Editing a nanobody against superoxide dismutase

The nanobody covers a patch of strands and neighbouring loops on superoxide dismutase from flowering plants (Mesangiospermae), a surface that mixes hydrophobic, polar and charged side chains.

Target sequence: MKAANGNPKGVALIIGDNNVRGSLQFLQHPNGTTHVTGRITGLSPGFHGFHIHAFGDTTNGCNSTGPHFNPLKKDHGAPSDDERHAGDLGNIVAGPDGVAEISIRDTQIPLTGVHSIIGRAVVVHADPDDLGKGGHELSKSTGNAGARIACETYTDTNYKSIPNGHTRSVSTERSYTENKNKNKTEQSYS

Starting nanobody: QVQLQESGGGLVQAGESLRLSCAASGGTSSLYTMGWFRQAPGKEREFVASIFVFNGIPYAMDFVKGRFTISRDNSKNTLYLQMNSLKPEDTAVYYCAASEQSTIDESPSYFDYWGQGTQVTVSS

Co-folded model of the target and the binder:
């Protein structure tokens, strides 16, 4: 753990179907809030579910990333709800040009500690997240957000940019090993 | 610091229209979302509609769809709410709000900056 030398950081390189591409930066502030910023291109116009999934495993594309990150065993909800998965970051919105500009602040996606999102995956969905309010059988589990069309190729704060088309992890001993071990004991499926 | 100033409220009769404006000033380049909330006497502040700054995509509650239209003039940093077919139940203080976040959420906690509000009163 790097306790004294700046705030924890993370990056995610988003790769998906139909030339969906993007990059996200994660910065954890001393007050416990993680700020996620970046942009994703190549999206169909409209709203897309945007979640942290439990496993940073892209060996079967985005399908191997598992369920929403949900360490407290809650139902799916909106970011402002008390009843939400830790990974429930709501929707991003792409304009007519297919670009979504992203700025999210959240207190349930820390980069350190037992609920760290290091080693997990960011996933973009085909359809809108109904925020748990859609009245669908999937509303309280996935937000009825549909297929996983793009996901994170993950690395830590010492990462170099990796060209598209490859899934690669660059791990530190403290982050990836700890999260990977915990992820394998928490299985669920969507 | 971002400052928001609403205008355009007033007294109107049911069925009439009103257009609210919200002028934004200060460090507005940090804003991702602007929107409108309303608060009727004795009720909690209620989300009405929002618009994403960078692409102009609106989001509005079902109870106002077809009657209210949110829009924004980028060149003037001004947010609008066009309210048509007004009903007595639309009577409220209307607040302009802005956020440095891009996530759709109807909670007031997701909005960082607030105006002082403008009164809309719709008589029967």
């Amino acid at each position: 753990m790097k306790a004294a030398n700046g705030n924890p950081k993370g990056v995610a390189l988003i790769i998906g179907d139909n030339n969906v591409r993007g990059s996200l930066q994660f910065l954890q502030h001393p007050n416990g809030t993680t700020h996620v910023t970046g942009r994703i291109t190549g999206l169909s116009p409209g709203f897309h579910g945007f979640h942290i999934h439990a496993f940073g495993d892209t060996t079967n594309g985005c399908n191997s990333t598992g369920p929403h990150f949900n360490p407290l065993k809650k139902d799916h909800g909106a970011p402002s709800d008390d009843e939400r998965h830790a990974g429930d970051l709501g929707n991003i919105v792409a304009g007519p040009d297919g670009v979504a500009e992203i700025s999210i602040r959240d207190t349930q996606i820390p980069l350190t500690g037992v609920h760290s999102i290091i080693g997990r995956a960011v996933v973009v969905h085909a359809d809108p997240d109904d925020l748990g309010k859609g009245g669908h059988e999937l509303s309280k589990s996935t937000g009825n957000a549909g297929a996983r069309i793009a996901c994170e190729t993950y690395t830590d704060t010492n990462y170099k940019s990796i060209p598209n088309g490859h899934t690669r992890s660059v791990s530190t001993e403290r982050s990836y090993t700890e999260n990977k071990n915990k992820n394998k004991t928490e299985q669920s499926y969507s | 610091q971002v400052q928001l100033q609403e205008s355009g409220g007033g007294l109107v009769q049911a069925g009439e229209s009103l257009r609210l404006s919200c002028a934004a000033s200060g460090g507005t380049s940090s804003l991702y979302t602007m929107g409108w909330f309303r608060q009727a006497p004795g009720k909690e502040r209620e989300f009405v509609a929002s618009i994403f700054v960078f692409n102009g995509i609106p989001y509005a509650m079902d109870f106002v769809k077809g009657r209210f239209t949110i829009s924004r003039d980028n060149s003037k940093n001004t947010l609008y709410l066009q309210m048509n077919s007004l009903k007595p139940e639309d009577t409220a203080v209307y607040y302009c709000a802005a956020s440095e976040q891009s996530t759709i959420d109807e909670s007031p906690s997701y909005f960082d900056y607030w105006g002082q509000g403008t009164q809309v009163t719709v008589s029967s």

All structures and binding effects here come from computation, not measurement. Numbering is sequential along each chain and follows no antibody scheme. Each round edits the running best, initially the starting nanobody. Edited residues belong to the binder, and the partners they touch belong to the target.

1. Problem: Binder Tyr32, in CDR1, lies against target Glu101, Ile102 and Ser103, while binder Ile104, in CDR3, touches Phe47. What do Y32R and I104L do?

Solution: The design ranks higher and becomes the running best. Arg32 keeps the Ser103 contact and forms a salt bridge with Glu101, while Leu104 stays on Phe47. Charge pairing may help, though neither edit is tested alone.

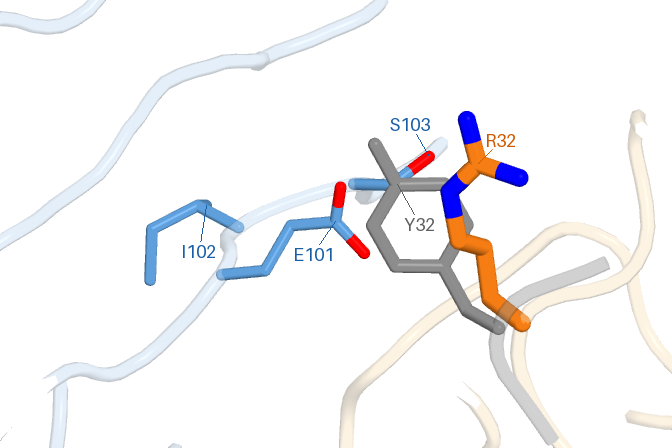
Y32R beside target Glu101, Ile102 and Ser103, with the old side chain gray, the new one orange and target residues blue. In every panel, a dashed line is a polar contact in that particular model; some don't hold up in repeat predictions, and the text doesn't count them.

2. Problem: Phe52, in CDR2, rests on target Phe47 and Val93, and Asp105, in CDR3, hydrogen-bonds to Ser80's side chain and backbone. How do F52W and D105G fare?

Solution: Predicted affinity falls sharply. Trp52 keeps both partners, but Gly105 makes no lasting contact, so the lost hydrogen bonds are the likelier cause.

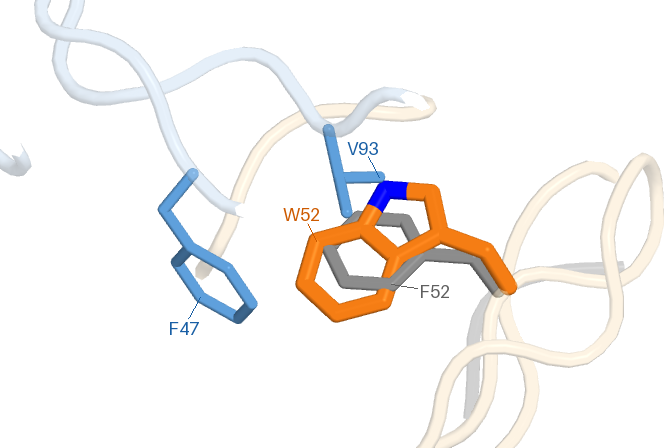
F52W beside target Phe47 and Val93.

3. Problem: Ile57, in CDR2, covers target Phe47, Val93 and Gly95. In CDR3, Thr103 meets target Ile104 and Ser109 grazes Ser80. What follows from I57A, T103D and S109G?

Solution: A large predicted loss follows. The binder cannot be placed reliably, so its new contacts are unknown. Shrinking a hydrophobic side chain or putting a charge beside target Ile104 could each be costly.

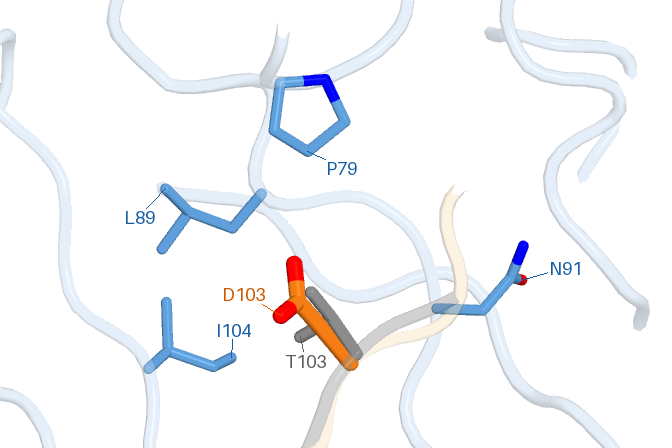
T103D among target Pro79, Leu89, Asn91 and Ile104.

4. Problem: Tyr59, in CDR2, touches target Phe47. Ser102, in CDR3, pairs backbone to backbone with Ser103 and also bonds to the backbone of Glu101. What happens with Y59H and S102H?

Solution: The design ranks far lower, with no dependable binding geometry. Histidine may be too bulky where serine fits against the target strand.

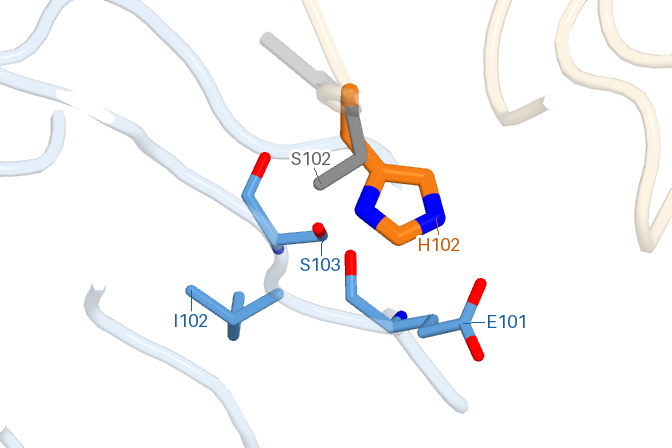
S102H laid onto the earlier design's pose, beside target Glu101, Ile102 and Ser103.

5. Problem: Arg32 pairs with target Glu101 and touches Ser103, while Ser107, in CDR3, brushes Ser80. Do R32M and S107D help or hurt?

Solution: They are predicted to be harmful. Met32 touches both of arginine's partners and Asp107 settles against Ser80, but binder Phe54 leaves target Arg39 and Val99. The missing salt bridge may contribute.

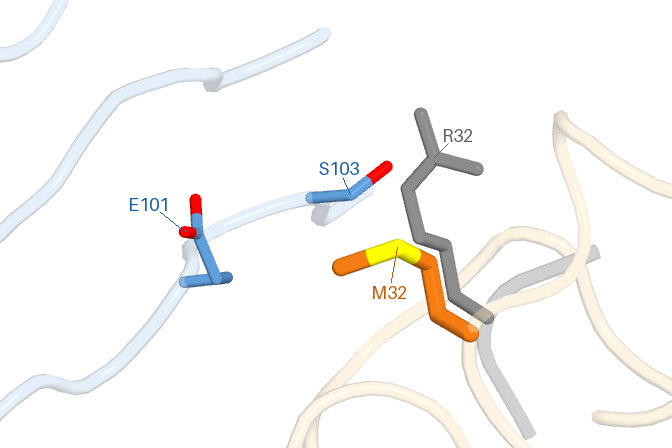
R32M beside target Glu101 and Ser103.

6. Problem: Ile57 covers target Phe47, Val93 and Gly95. In CDR3, Gln101 touches Arg105 and bonds to its backbone, while Tyr110 has no stable partner. How do I57V, Q101N and Y110F compare?

Solution: They bring a predicted gain and are carried forward. Val57 keeps Phe47 and Val93, Asn101 keeps Arg105 and adds target Ile104, and Phe110 grazes Ser80. Binder Leu104 gains target Leu131, although Arg32 loses its salt bridge. The smaller side chains may let the loops seat more closely.

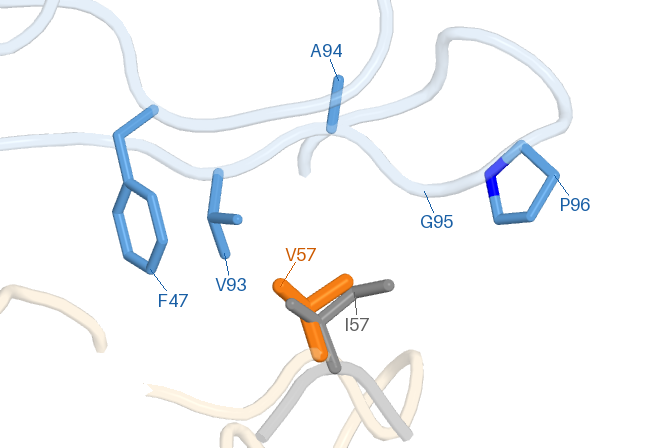
I57V near target Phe47, Val93 and Gly95.

7. Problem: Phe54, in CDR2, lies over target Val99 and Glu101, and Ser107 brushes Ser80. What comes of F54L and S107T?

Solution: The pair is predicted to diminish binding. Thr107 gains a hydrogen bond to Ser80, but Leu54 reaches only Glu101. The broad aromatic ring probably covers this strand better.

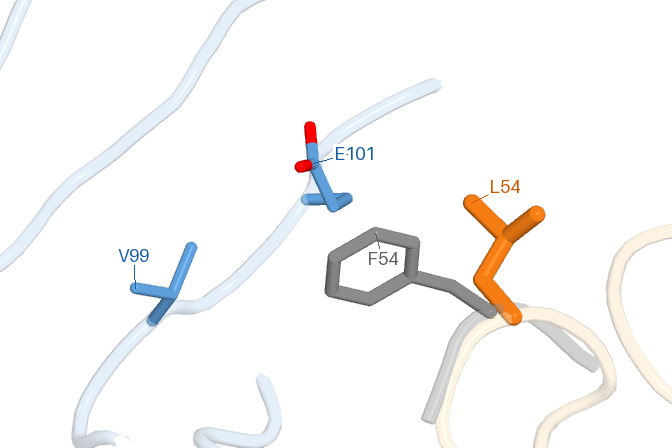
F54L beside target Val99 and Glu101.

8. Problem: Asn55, in CDR2, bonds to the backbone of target Val93, and Asp105 bonds to Ser80. What do N55I and D105S do?

Solution: Predicted affinity falls steeply, and no trustworthy bound arrangement emerges. Isoleucine's side chain cannot hydrogen-bond and serine is shorter than aspartate, so both polar attachments may suffer.

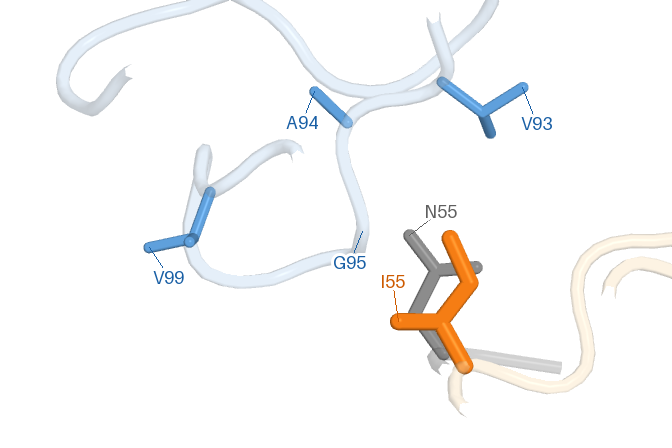
N55I near target Val93, Gly95 and Val99.

9. Problem: Arg32 touches target Ser103, Phe54 covers Val99 and Glu101, and Phe110 grazes Ser80. Where do R32S, F54M and F110Y leave the design?

Solution: It ranks lower. Tyr110 meets Pro79 and Ser80, but Ser32 hardly reaches Ser103 and Met54 misses Val99. Thinner coverage of the strands plausibly outweighs the added loop contact.

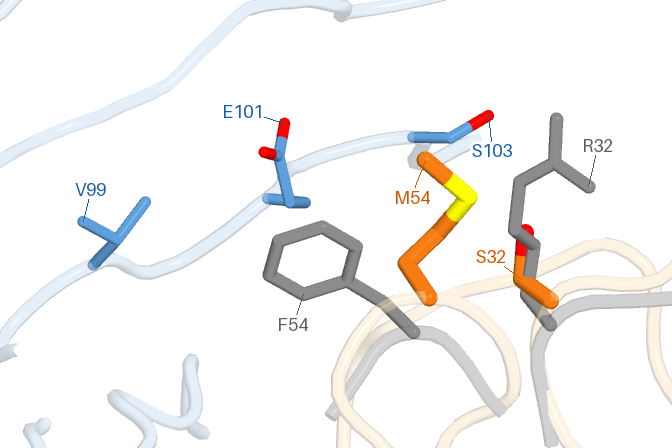
F54M and R32S beside target Val99, Glu101 and Ser103.

10. Problem: Phe52 rests on target Phe47 and Val93, and Leu104 on Phe47 and Leu131. Thr103 bonds to the backbones of Leu89 and Asn91. What results from F52L, T103W and L104S?

Solution: The predicted loss is large. Trp103 trades those bonds for contact with Phe47, Leu52 keeps only Val93, and Ser104 just skims Leu131. Binder Val57 also leaves Phe47. Both the lost bonds and the disrupted hydrophobic cluster probably matter.

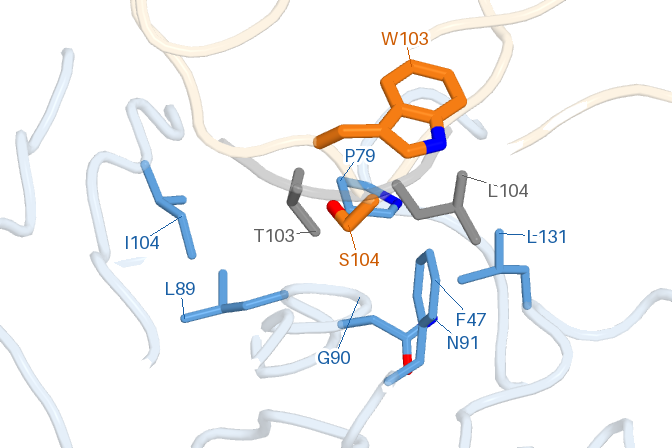
T103W and L104S among target Phe47, Leu89, Asn91 and Leu131.

11. Problem: Asn55 bonds to target Val93's backbone, and Tyr59 touches Phe47. How do N55Q and Y59L fare?

Solution: They are predicted to be very harmful. Leu59 still meets Phe47, while Gln55 lies against Val93 and Gly95 without the hydrogen bond. The longer amide may overshoot its partner, and losing the tyrosine ring may add to the cost.

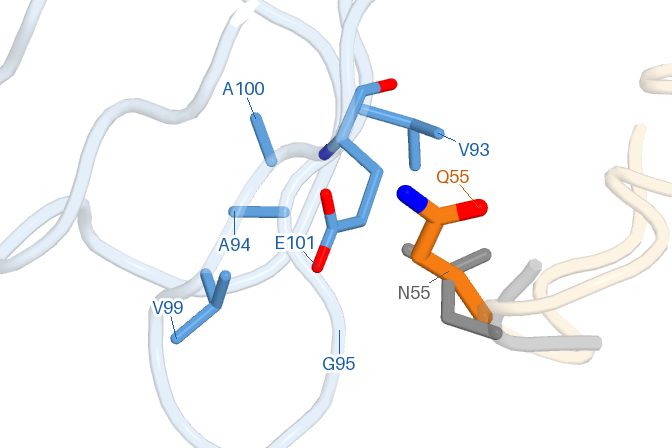
N55Q near target Val93, Gly95 and Val99.

12. Problem: Asp105 bonds to target Ser80, and its CDR3 neighbour Glu106 forms a salt bridge with Lys133. What happens with D105V and E106Y?

Solution: The design ranks far lower. Val105 touches Pro79, and Tyr106 lies against Leu131 and Lys133. These contacts apparently cannot replace the polar ones, and round 2 also points to the Ser80 bonds.

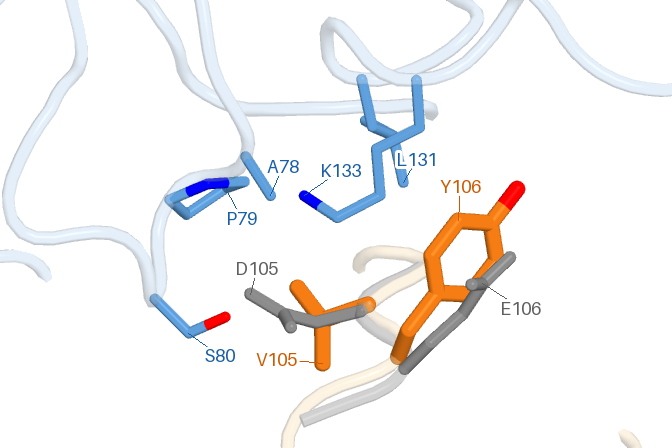
D105V and E106Y near target Pro79, Ser80, Leu131 and Lys133.

13. Problem: Glu106 pairs with target Lys133, and Ser107 brushes Ser80. What follows from E106T and S107N?

Solution: Predicted affinity rises, and this becomes the running best. Thr106 scarcely reaches Lys133, but Asn107 hydrogen-bonds to Ser80 and Asp81. An amide that both donates and accepts hydrogen bonds may suit this loop well enough to offset the lost salt bridge.

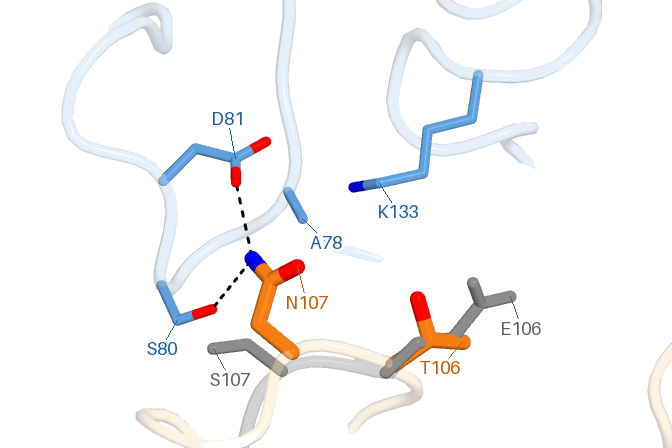
S107N and E106T near target Ser80, Asp81 and Lys133.

14. Problem: Arg32 touches target Ser103, Thr103 bonds to the Leu89 and Asn91 backbones, and Phe110 grazes Ser80. What do R32K, T103V and F110L do?

Solution: They are predicted to diminish binding greatly. Lys32 keeps Ser103 and Leu110 meets Ser80, but Val103 touches Pro79 and makes neither bond. Binder Asn107 also loses Asp81. Valine resembles threonine in shape, making the missing hydroxyl a leading suspect.

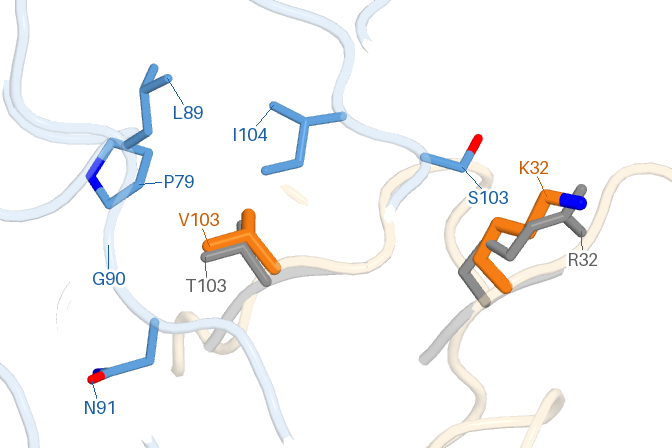
T103V and R32K with target Pro79, Leu89, Asn91 and Ser103.

15. Problem: Val57 sits on target Phe47 and Val93, and Tyr59 on Phe47. How do V57I and Y59V compare?

Solution: Predicted affinity falls. Ile57 adds Gly95 and Val59 still touches Phe47, so the contacts do not explain the result.

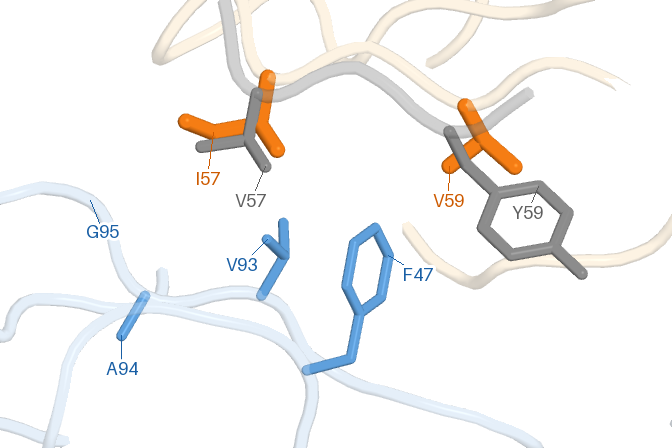
V57I and Y59V beside target Phe47, Val93 and Gly95.

16. Problem: Leu104 touches target Phe47 and Leu131, Asn107 bonds to Ser80 and Asp81, and Ser109 grazes Ser80. What comes of L104Y, N107G and S109N?

Solution: The result is a predicted loss. Tyr104 keeps both partners and adds a backbone bond with Asn91, but Gly107 and Asn109 only skim Ser80. Losing the Asn107 bonds is a plausible cause.

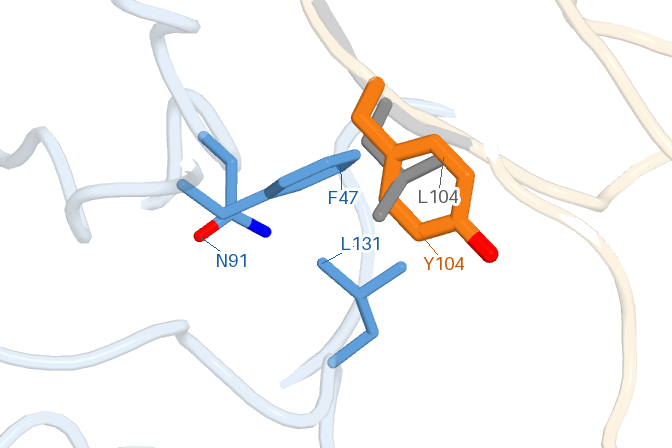
L104Y among target Phe47, Asn91 and Leu131.

The overall best is the design from round 13, which ranks far higher than the start and has a confidently modelled interface. It carries Y32R, I57V, Q101N, I104L, E106T, S107N and Y110F.

Final sequence: QVQLQESGGGLVQAGESLRLSCAASGGTSSLRTMGWFRQAPGKEREFVASIFVFNGVPYAMDFVKGRFTISRDNSKNTLYLQMNSLKPEDTAVYYCAASENSTLDTNPSFFDYWGQGTQVTVSS

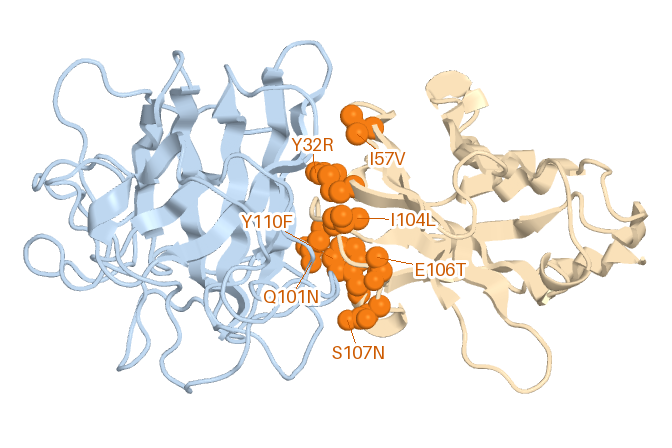
The final complex, with the target pale blue, the binder pale orange and side chains that differ from the start as orange spheres.

The predictions favor a binder that covers target Phe47 and Val93 with a hydrophobic cluster, here Phe52, Val57, Tyr59 and Leu104. Along the neighbouring strand, they favor an aromatic Phe54 over target Val99 and a long Arg32 reaching target Ser103.

They also favor short polar side chains placed for hydrogen bonding. Binder Asn55, Asn101, Ser102 and Thr103 engage the target's backbone, while binder Asp105 and Asn107 hold the loop around target Ser80. Binder Glu100 keeps a salt bridge with target Arg105 but is never edited, and the bridges to target Glu101 and Lys133 appear dispensable.

Because the edits come in groups, these preferences are inferences. On that basis, the predictions argue against removing the rings at binder positions 52, 54 and 59, adding bulk at 102, or giving up the hydrogen bonds at 55, 103, 105 and 107.